A tryptophan lay at one edge of the site, a helical surface where nonpolar side chains were bordered by glutamines and basic residues. The target was a sigma-70 family RNA polymerase sigma factor from Cytophagales, possibly just one domain of it, and the binder was a nanobody. None of these binders was made or assayed; all structures and binding effects were computed.

Target sequence: MSEQVKKIIGLTCDNYELAATNTVESIRCLSVAKASLHQEFVQLIARHQKLIHSLCSLYYPLPEDRKDLFQEIVLQLWKSYPAFNYQSKVTTWLYRVALNTVFARIRKEKARPKTGPLSEKTDQLPALDSERTENSATQELYRAISQLSDEDKAIILLHLDEHSNDEIAAMMNMSRTNISTRMSRIKNRLSKLFKKEML

Starting nanobody: QVQLQESGGGLVQPGGSLRLSCAASGRISGNNAMSWFRQAPGKEREFVATAFGYDGVTFYADSVQGRFTVSRDNAKNTVYLQMNSLKPEDTAVYYCAIFETTSSGEEYQYWGQGTQVTVSS

Predicted starting complex, target first:
Amino acid sequence: MSEQVKKIIGLTCDNYELAATNTVESIRCLSVAKASLHQEFVQLIARHQKLIHSLCSLYYPLPEDRKDLFQEIVLQLWKSYPAFNYQSKVTTWLYRVALNTVFARIRKEKARPKTGPLSEKTDQLPALDSERTENSATQELYRAISQLSDEDKAIILLHLDEHSNDEIAAMMNMSRTNISTRMSRIKNRLSKLFKKEML
Amino acid sequence: QVQLQESGGGLVQPGGSLRLSCAASGRISGNNAMSWFRQAPGKEREFVATAFGYDGVTFYADSVQGRFTVSRDNAKNTVYLQMNSLKPEDTAVYYCAIFETTSSGEEYQYWGQGTQVTVSS
């Protein structure tokens, strides 16, 4: 009976925490469940990595570029994580840092001289990910989004991830009114592009 | 429902190498991170390394950067930790952990039982 209870307590500690009782079982659970700053950070990235990956894919179609950008985003988030106070939602801070990192990289690349072939091949290459099996509707959506401005790409991606206009405004450092206006224009433009492609 | 089994621990001399393995049974979504943590006697559990599921991006603790390499084999649901240039300070129980977010947004973490690594001159 008590050994079965100890097993249940151990399993429970894997999914939430027991704090500050000082029994051997509570010390073991606290030790196992006590999150290091790194564990909290890893969990945060794991939770949001799909959206961060989608951000990278919108701007950088080649896998190595996406991987480099994702890693840079993770490093920038980690650098600011210890100083993050809880005055704002964690997600607002996370996506603001991620978007700032993406746009800073894009601006830096636009400022460099270019001597290569046309960028059409690079800009238009779809993601060739085995997990993302070819879906005509999904591919058409990403193609339509790729035609938007860099800022409007981010706005619609955050909308599709079900963030409110207030949240998007905070993440983009824009007014709620500006987001609402842009959102209407983005949706109208996307519907015309889909309609044209589907005809 | 994911069960983790670490292997590859043991006794090694300073400067030596070990490779830890952690095999996961059960289905893991692509929205995951496979990580290594360690706990030395009398110390708090600390982060070692992680490999994220979507593109295999790795992240390391400063104390192991350049000496340890995390990698994963998604076909085998296995994460590895190659430990080179081992120091007595690396002596600890090493734990495998997996952090998963399902398509419905549910979050799970899975922990192994740990494997002992001892670096002794």

Numbering ran sequentially along each chain, without an antibody scheme. Each round made one substitution in the incumbent, the best design up to that point.

Round 1 tried F99M in CDR3, where the binder's Phe99 lay against the target's Gln39, Val42 and Gln43. Relative to the starting design, it seemed to favor complex formation strongly in the prediction, and it became the incumbent. Met99 kept the same partners. Elsewhere, the binder's Phe52 reached the target's Ala46, Asp55 formed a salt bridge with the target's Arg66, and the Thr58 backbone hydrogen-bonded to the target's Gln71. A slimmer, flexible side chain may have let CDR2 settle more closely.

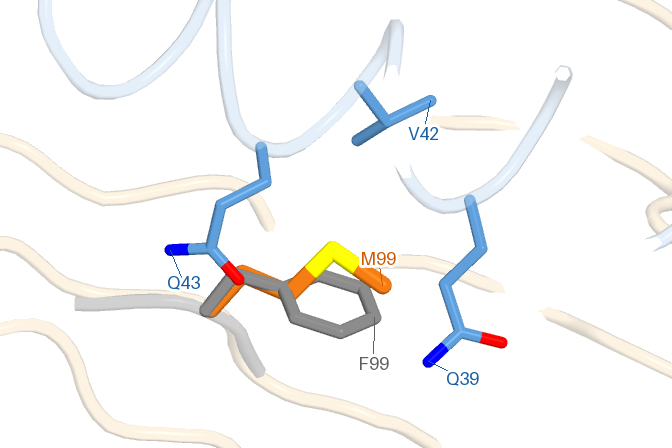
F99M beside target Gln39, Val42 and Gln43, with the old side chain in gray, the new one in orange and target residues in blue. Each close-up shows one of several predicted models, with close polar atoms joined by dashes; the text goes by what most predictions agree on, which may be fewer bonds.

Round 2 tested D55N in CDR2. Besides pairing with Arg66, Asp55 hydrogen-bonded to the target's His53 and touched its Lys67. I called this a heavy loser for predicted binding. The variant could not be placed reliably on the target. Asparagine is similar in size but neutral, so this basic patch probably needed the negative charge.

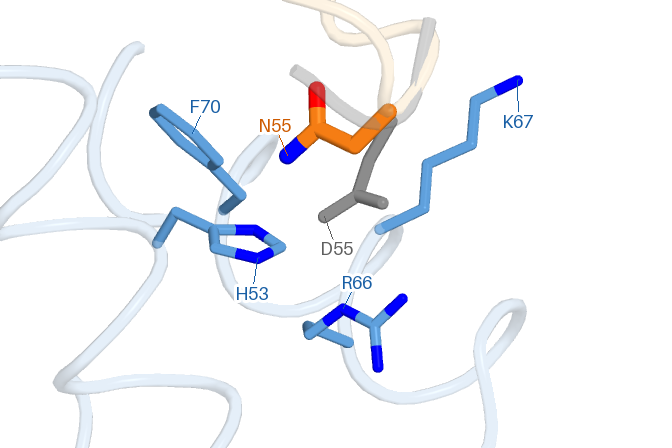
D55N laid onto the earlier pose, near target His53, Arg66, Lys67 and Phe70.

Round 3 introduced M99I, replacing the methionine that spanned the target's Gln39, Val42 and Gln43. The variant was expected to bind far less tightly than the incumbent. The binder shifted, and Ile99 retained only Gln43. Binder Phe37 left target Gln39, Thr101 left target Arg47, and Gln109 lost its hydrogen bond to Gln43. Isoleucine branches near the backbone and presumably lacked the reach of methionine or phenylalanine.

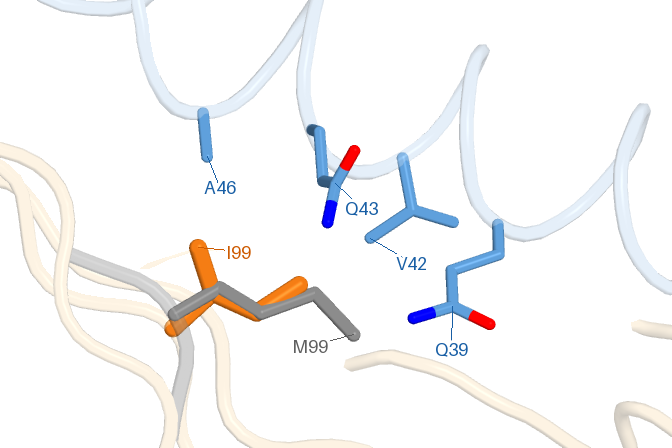
M99I with target Gln39, Val42, Gln43 and Ala46.

Round 4 examined Y54W in CDR2. Tyr54 rested on the target's Gln49, Lys50 and His53, with a backbone hydrogen bond to Gln49. With tryptophan in the sequence, computed affinity was much lower. The pose moved and Trp54 found no lasting partner, suggesting that the larger ring did not fit where tyrosine had.

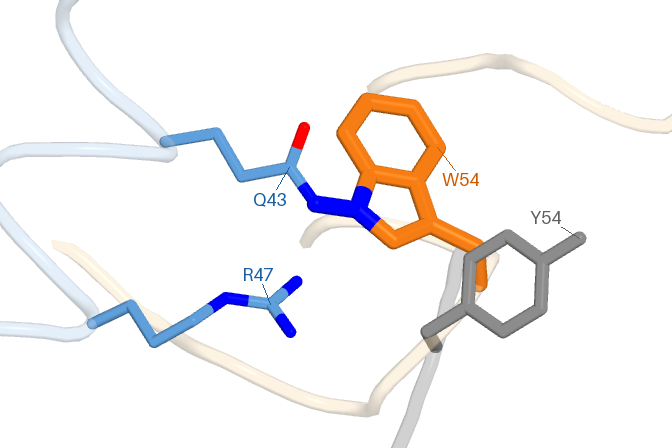
Y54W with the old binder laid onto the new pose, showing target Gln43 and Arg47.

Round 5 turned to E107W in CDR3, where Glu107 touched the target's Gln43 and formed a salt bridge with its Arg47. The variant behaved as a severely compromised binder in the model, and no dependable arrangement of the complex emerged. Either the lost charge or the added bulk could have been responsible.

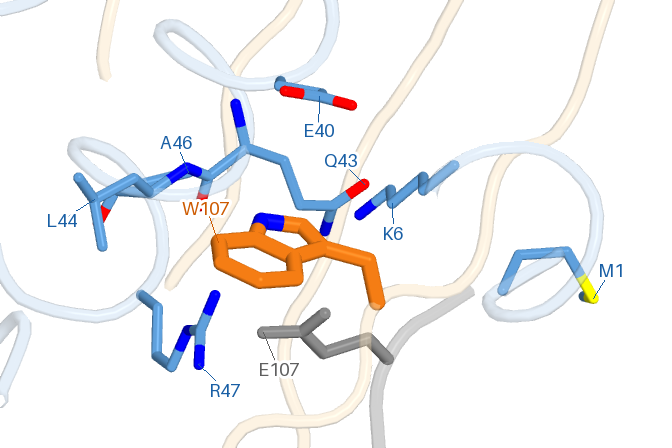
E107W laid onto the earlier pose, with target residues including Glu40, Gln43, Leu44 and Arg47.

Round 6 tried E107M, again replacing the glutamate that met the target's Gln43 and Arg47. Relative to the incumbent, it seemed to disfavor the predicted complex strongly, and its placement was also uncertain. Methionine is close to glutamate in length, so the missing salt bridge was the likelier explanation for both results here.

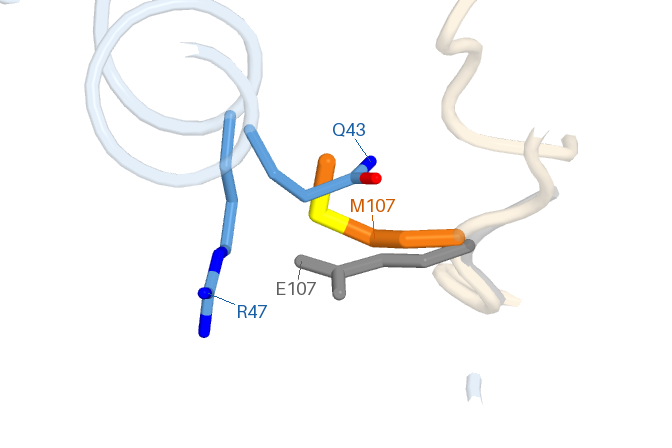
E107M laid onto the earlier pose, beside target Gln43 and Arg47.

Round 7 made F52V in CDR2, where Phe52 covered the target's Val42, Ile45 and Ala46. I counted it a major loser for modelled binding. No convincing binding mode was found. Valine, though hydrophobic, was probably too short to cover this nonpolar stretch of helix.

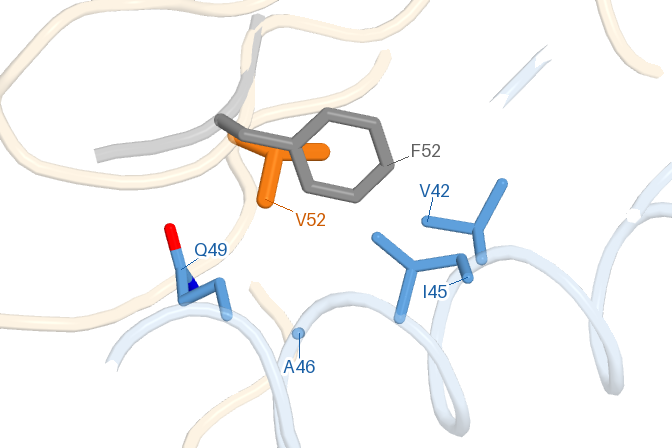
F52V laid onto the earlier pose, near target Val42, Ile45, Ala46 and Gln49.

Round 8 tested Y54G, removing the ring that lay along the target's Gln49, Lys50 and His53. This variant was expected to bind less tightly than the incumbent. Gly54 made no persistent contact, and neighboring Asp55 lost its salt bridge to the target's Arg66. Tyrosine likely both filled the space and steadied the loop, and leaving that space empty cost less than tryptophan had.

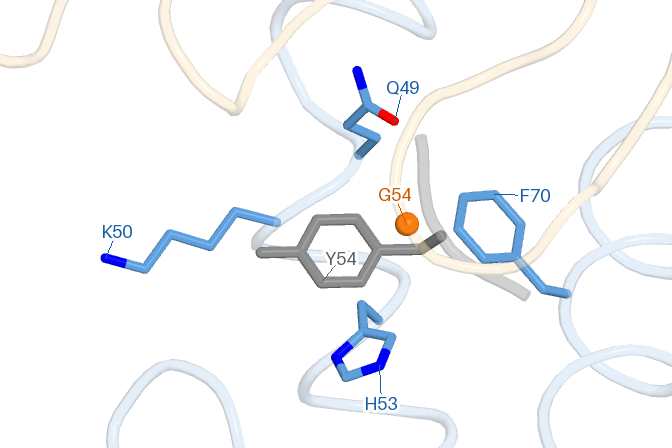
Y54G with target Gln49, Lys50, His53 and Phe70.

Round 9 introduced F59Y in CDR2. Phe59 sat among the target's His38, Phe41, Val74 and Trp78. Once the substitution was in place, predicted affinity was far lower. The complex had no trustworthy pose. The added hydroxyl may have been crowded, or buried without a partner, in this largely hydrophobic pocket.

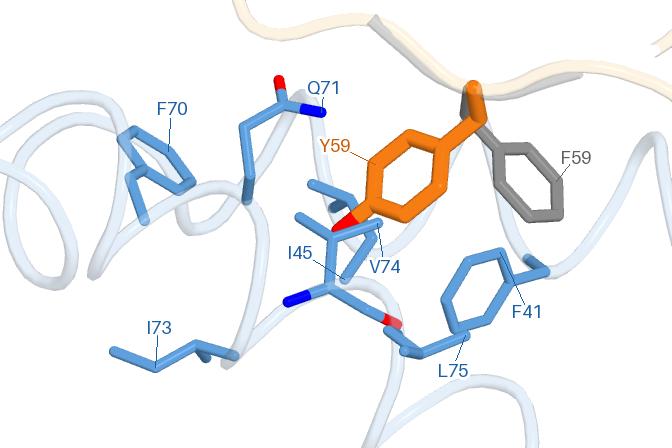
F59Y laid onto the earlier pose, with target residues including Phe41, Ile45, Val74 and Leu75.

Round 10 examined N31Y in CDR1, where Asn31 only grazed the target's Ala46, Arg47, Gln49 and Lys50. The variant behaved as a badly compromised binder in the calculation and could not be positioned with confidence. Such faint contacts did not explain the result, though there may have been no room for a ring.

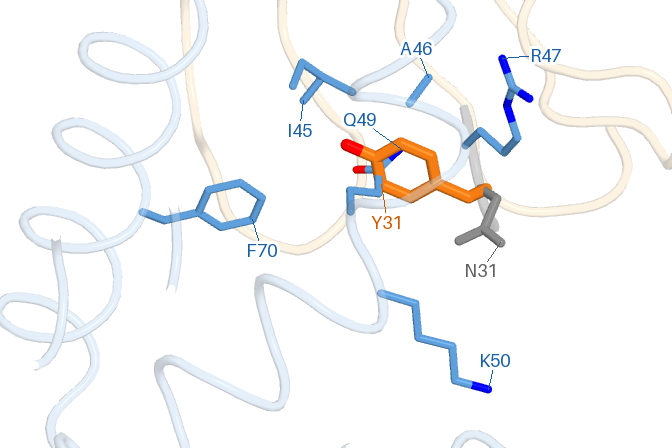
N31Y laid onto the earlier pose, with target residues including Ala46, Arg47, Gln49 and Lys50.

Round 11 tried G53N in CDR2. Gly53 of the binder made a backbone hydrogen bond to the target's Gln49. Against the incumbent, the substitution seemed to disfavor the modelled complex sharply. The pose was left unresolved, and the original contact, which needed no side chain, did not reveal why.

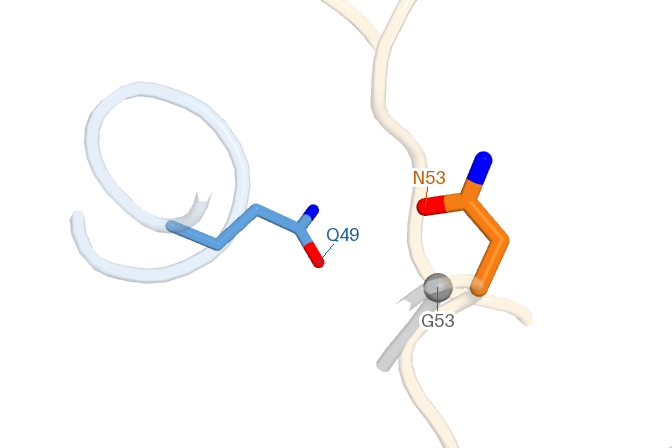
G53N laid onto the earlier pose, beside target Gln49.

Round 12 made T58A in CDR2, where the Thr58 backbone hydrogen-bonded to the target's Gln71. I called it a loser for predicted binding. Ala58 merely brushed Gln71. Binder Phe52 also parted from target Ala46, Asp55 from Arg66, and Met99 from Gln43. Threonine's branched side chain may have held the backbone in a shape that supported these contacts.

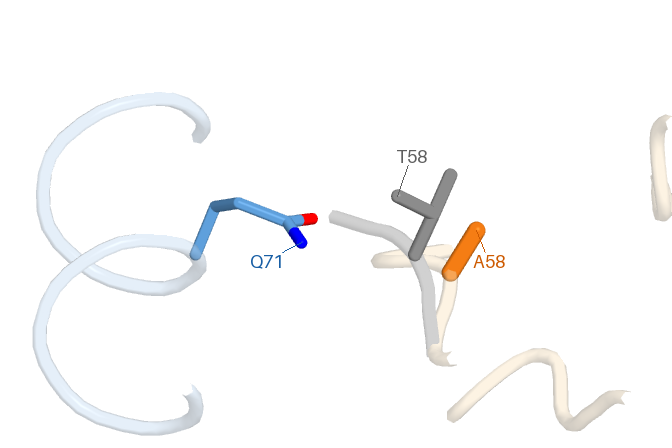
T58A beside target Gln71.

Round 13 tested G53L, at the glycine whose backbone bonded to the target's Gln49. The variant was expected to bind much less tightly than the incumbent. As with asparagine, no reliable pose was obtained. A greasy side chain may have been ill suited to these polar surroundings.

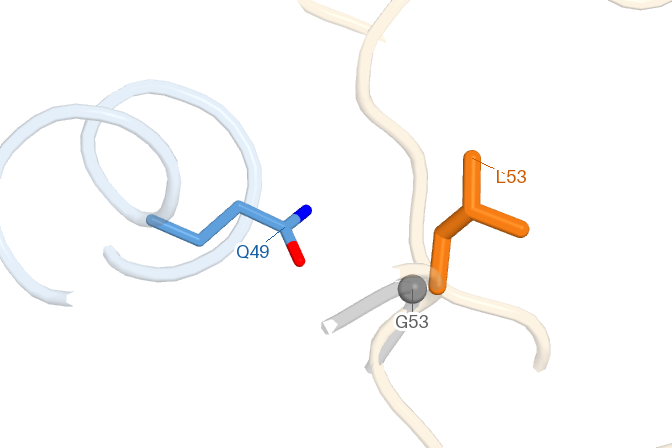
G53L laid onto the earlier pose, beside target Gln49.

Round 14 introduced G53E at the same backbone contact with the target's Gln49. With glutamate in the sequence, predicted affinity was higher, and this variant became the incumbent, carrying F99M forward. Glu53 kept the backbone bond, the pose shifted, and the Gly105 backbone in CDR3 gained a hydrogen bond to the target's Arg47. The position could evidently accept a side chain. Negative charge, which asparagine and leucine lack, may have suited the basic site, although Glu53 showed no salt bridge of its own.

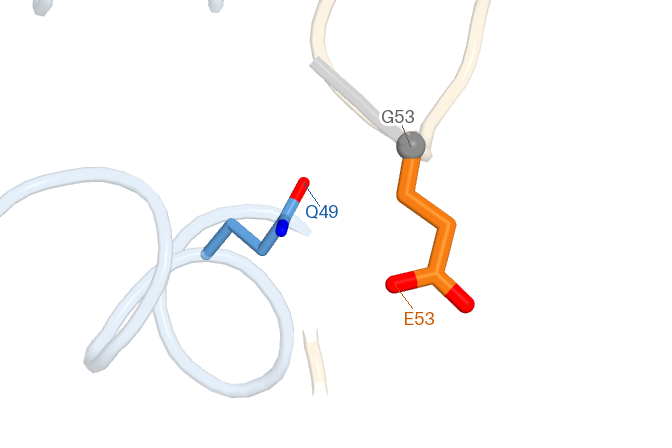
G53E with the old binder laid onto the new pose, beside target Gln49.

Round 15 examined F59L. In the new incumbent, Phe59 touched the target's His38, Phe41, Val42, Val74 and Trp78. The variant behaved as a compromised binder in the model. Leu59 kept only Phe41 and Trp78. Binder Phe47 traded target Val42 for Trp78, Phe52 reached target Val74, and Tyr54 reached target Phe70, while Asp55 lost its bonds to His53 and Arg66. Leucine probably underfilled the pocket, and the rearrangement did not compensate. Together with the tyrosine result, this suggested a close fit for phenylalanine.

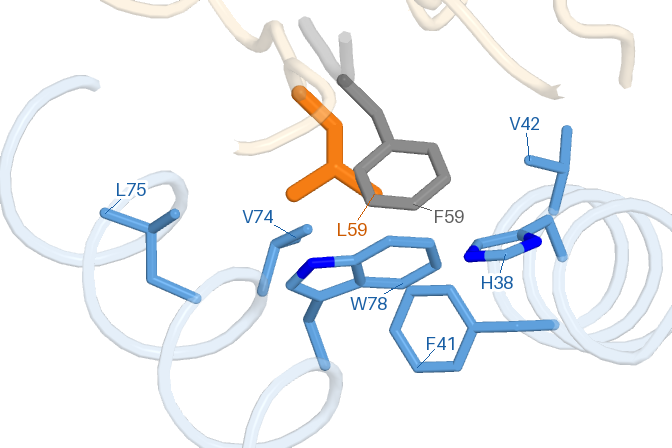
F59L among target His38, Phe41, Val42, Val74, Leu75 and Trp78.

Round 16 tried Q109E in CDR3, where Gln109 hydrogen-bonded to the target's Gln39 and Gln43. Relative to the incumbent, it seemed to leave predicted complex formation about unchanged, and it was not kept. In a shifted pose, Glu109 held on to Gln39 and touched the target's Cys29, but its bond to Gln43 and the Gly105 bond to Arg47 disappeared. Gains and losses may have roughly cancelled.

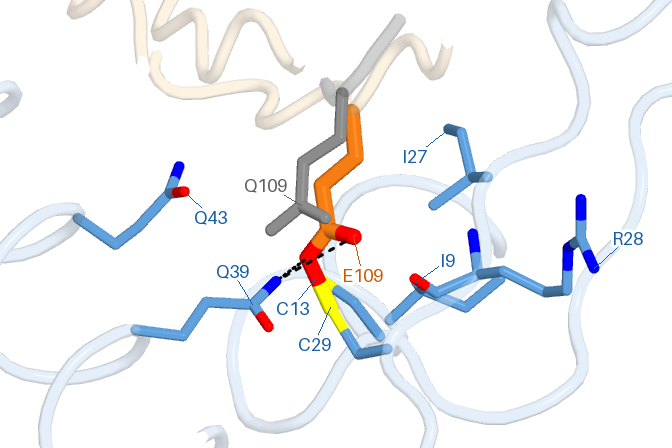
Q109E with target residues including Cys29, Gln39 and Gln43.

The best design overall carried F99M and G53E. It had a confidently modelled interface and was predicted to bind far better than the starting nanobody.

Final sequence: QVQLQESGGGLVQPGGSLRLSCAASGRISGNNAMSWFRQAPGKEREFVATAFEYDGVTFYADSVQGRFTVSRDNAKNTVYLQMNSLKPEDTAVYYCAIMETTSSGEEYQYWGQGTQVTVSS

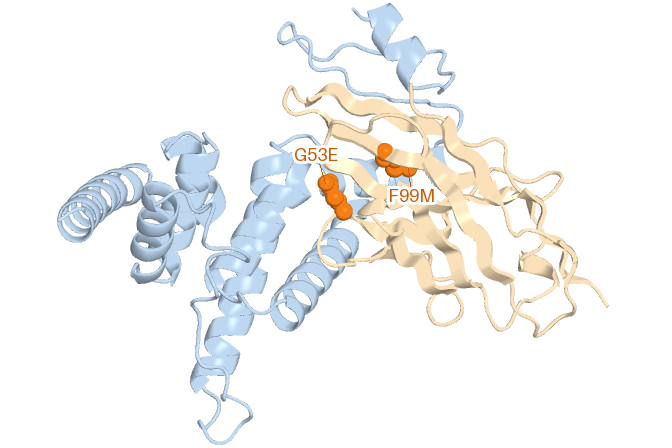
The whole final complex, with the target in pale blue, the binder in pale orange and the side chains changed by F99M and G53E as orange spheres.

For this target, the predictions favored well-fitted hydrophobic side chains flanked by acidic ones. The nonpolar contacts were best served by binder Phe59 in the pocket around target Phe41, Val74 and Trp78, Phe52 over target Val42 and Ile45, and a long, unbranched Met99 against target Gln39 and Val42. The basic border favored binder Asp55 opposite Arg66 and Glu107 opposite Arg47. Along the target's Gln49, the preferred residues were Glu53, bonding through its backbone, and Tyr54, while Thr58 suited the backbone bond to Gln71. Position 109 accepted glutamine or glutamate.

The predictions argued against neutralizing binder positions 55 or 107, shrinking the side chains at 52, 54, 58 or 59, and placing isoleucine at 99. They also disfavored tyrosine at 31 or 59, tryptophan at 54, and asparagine or leucine at 53.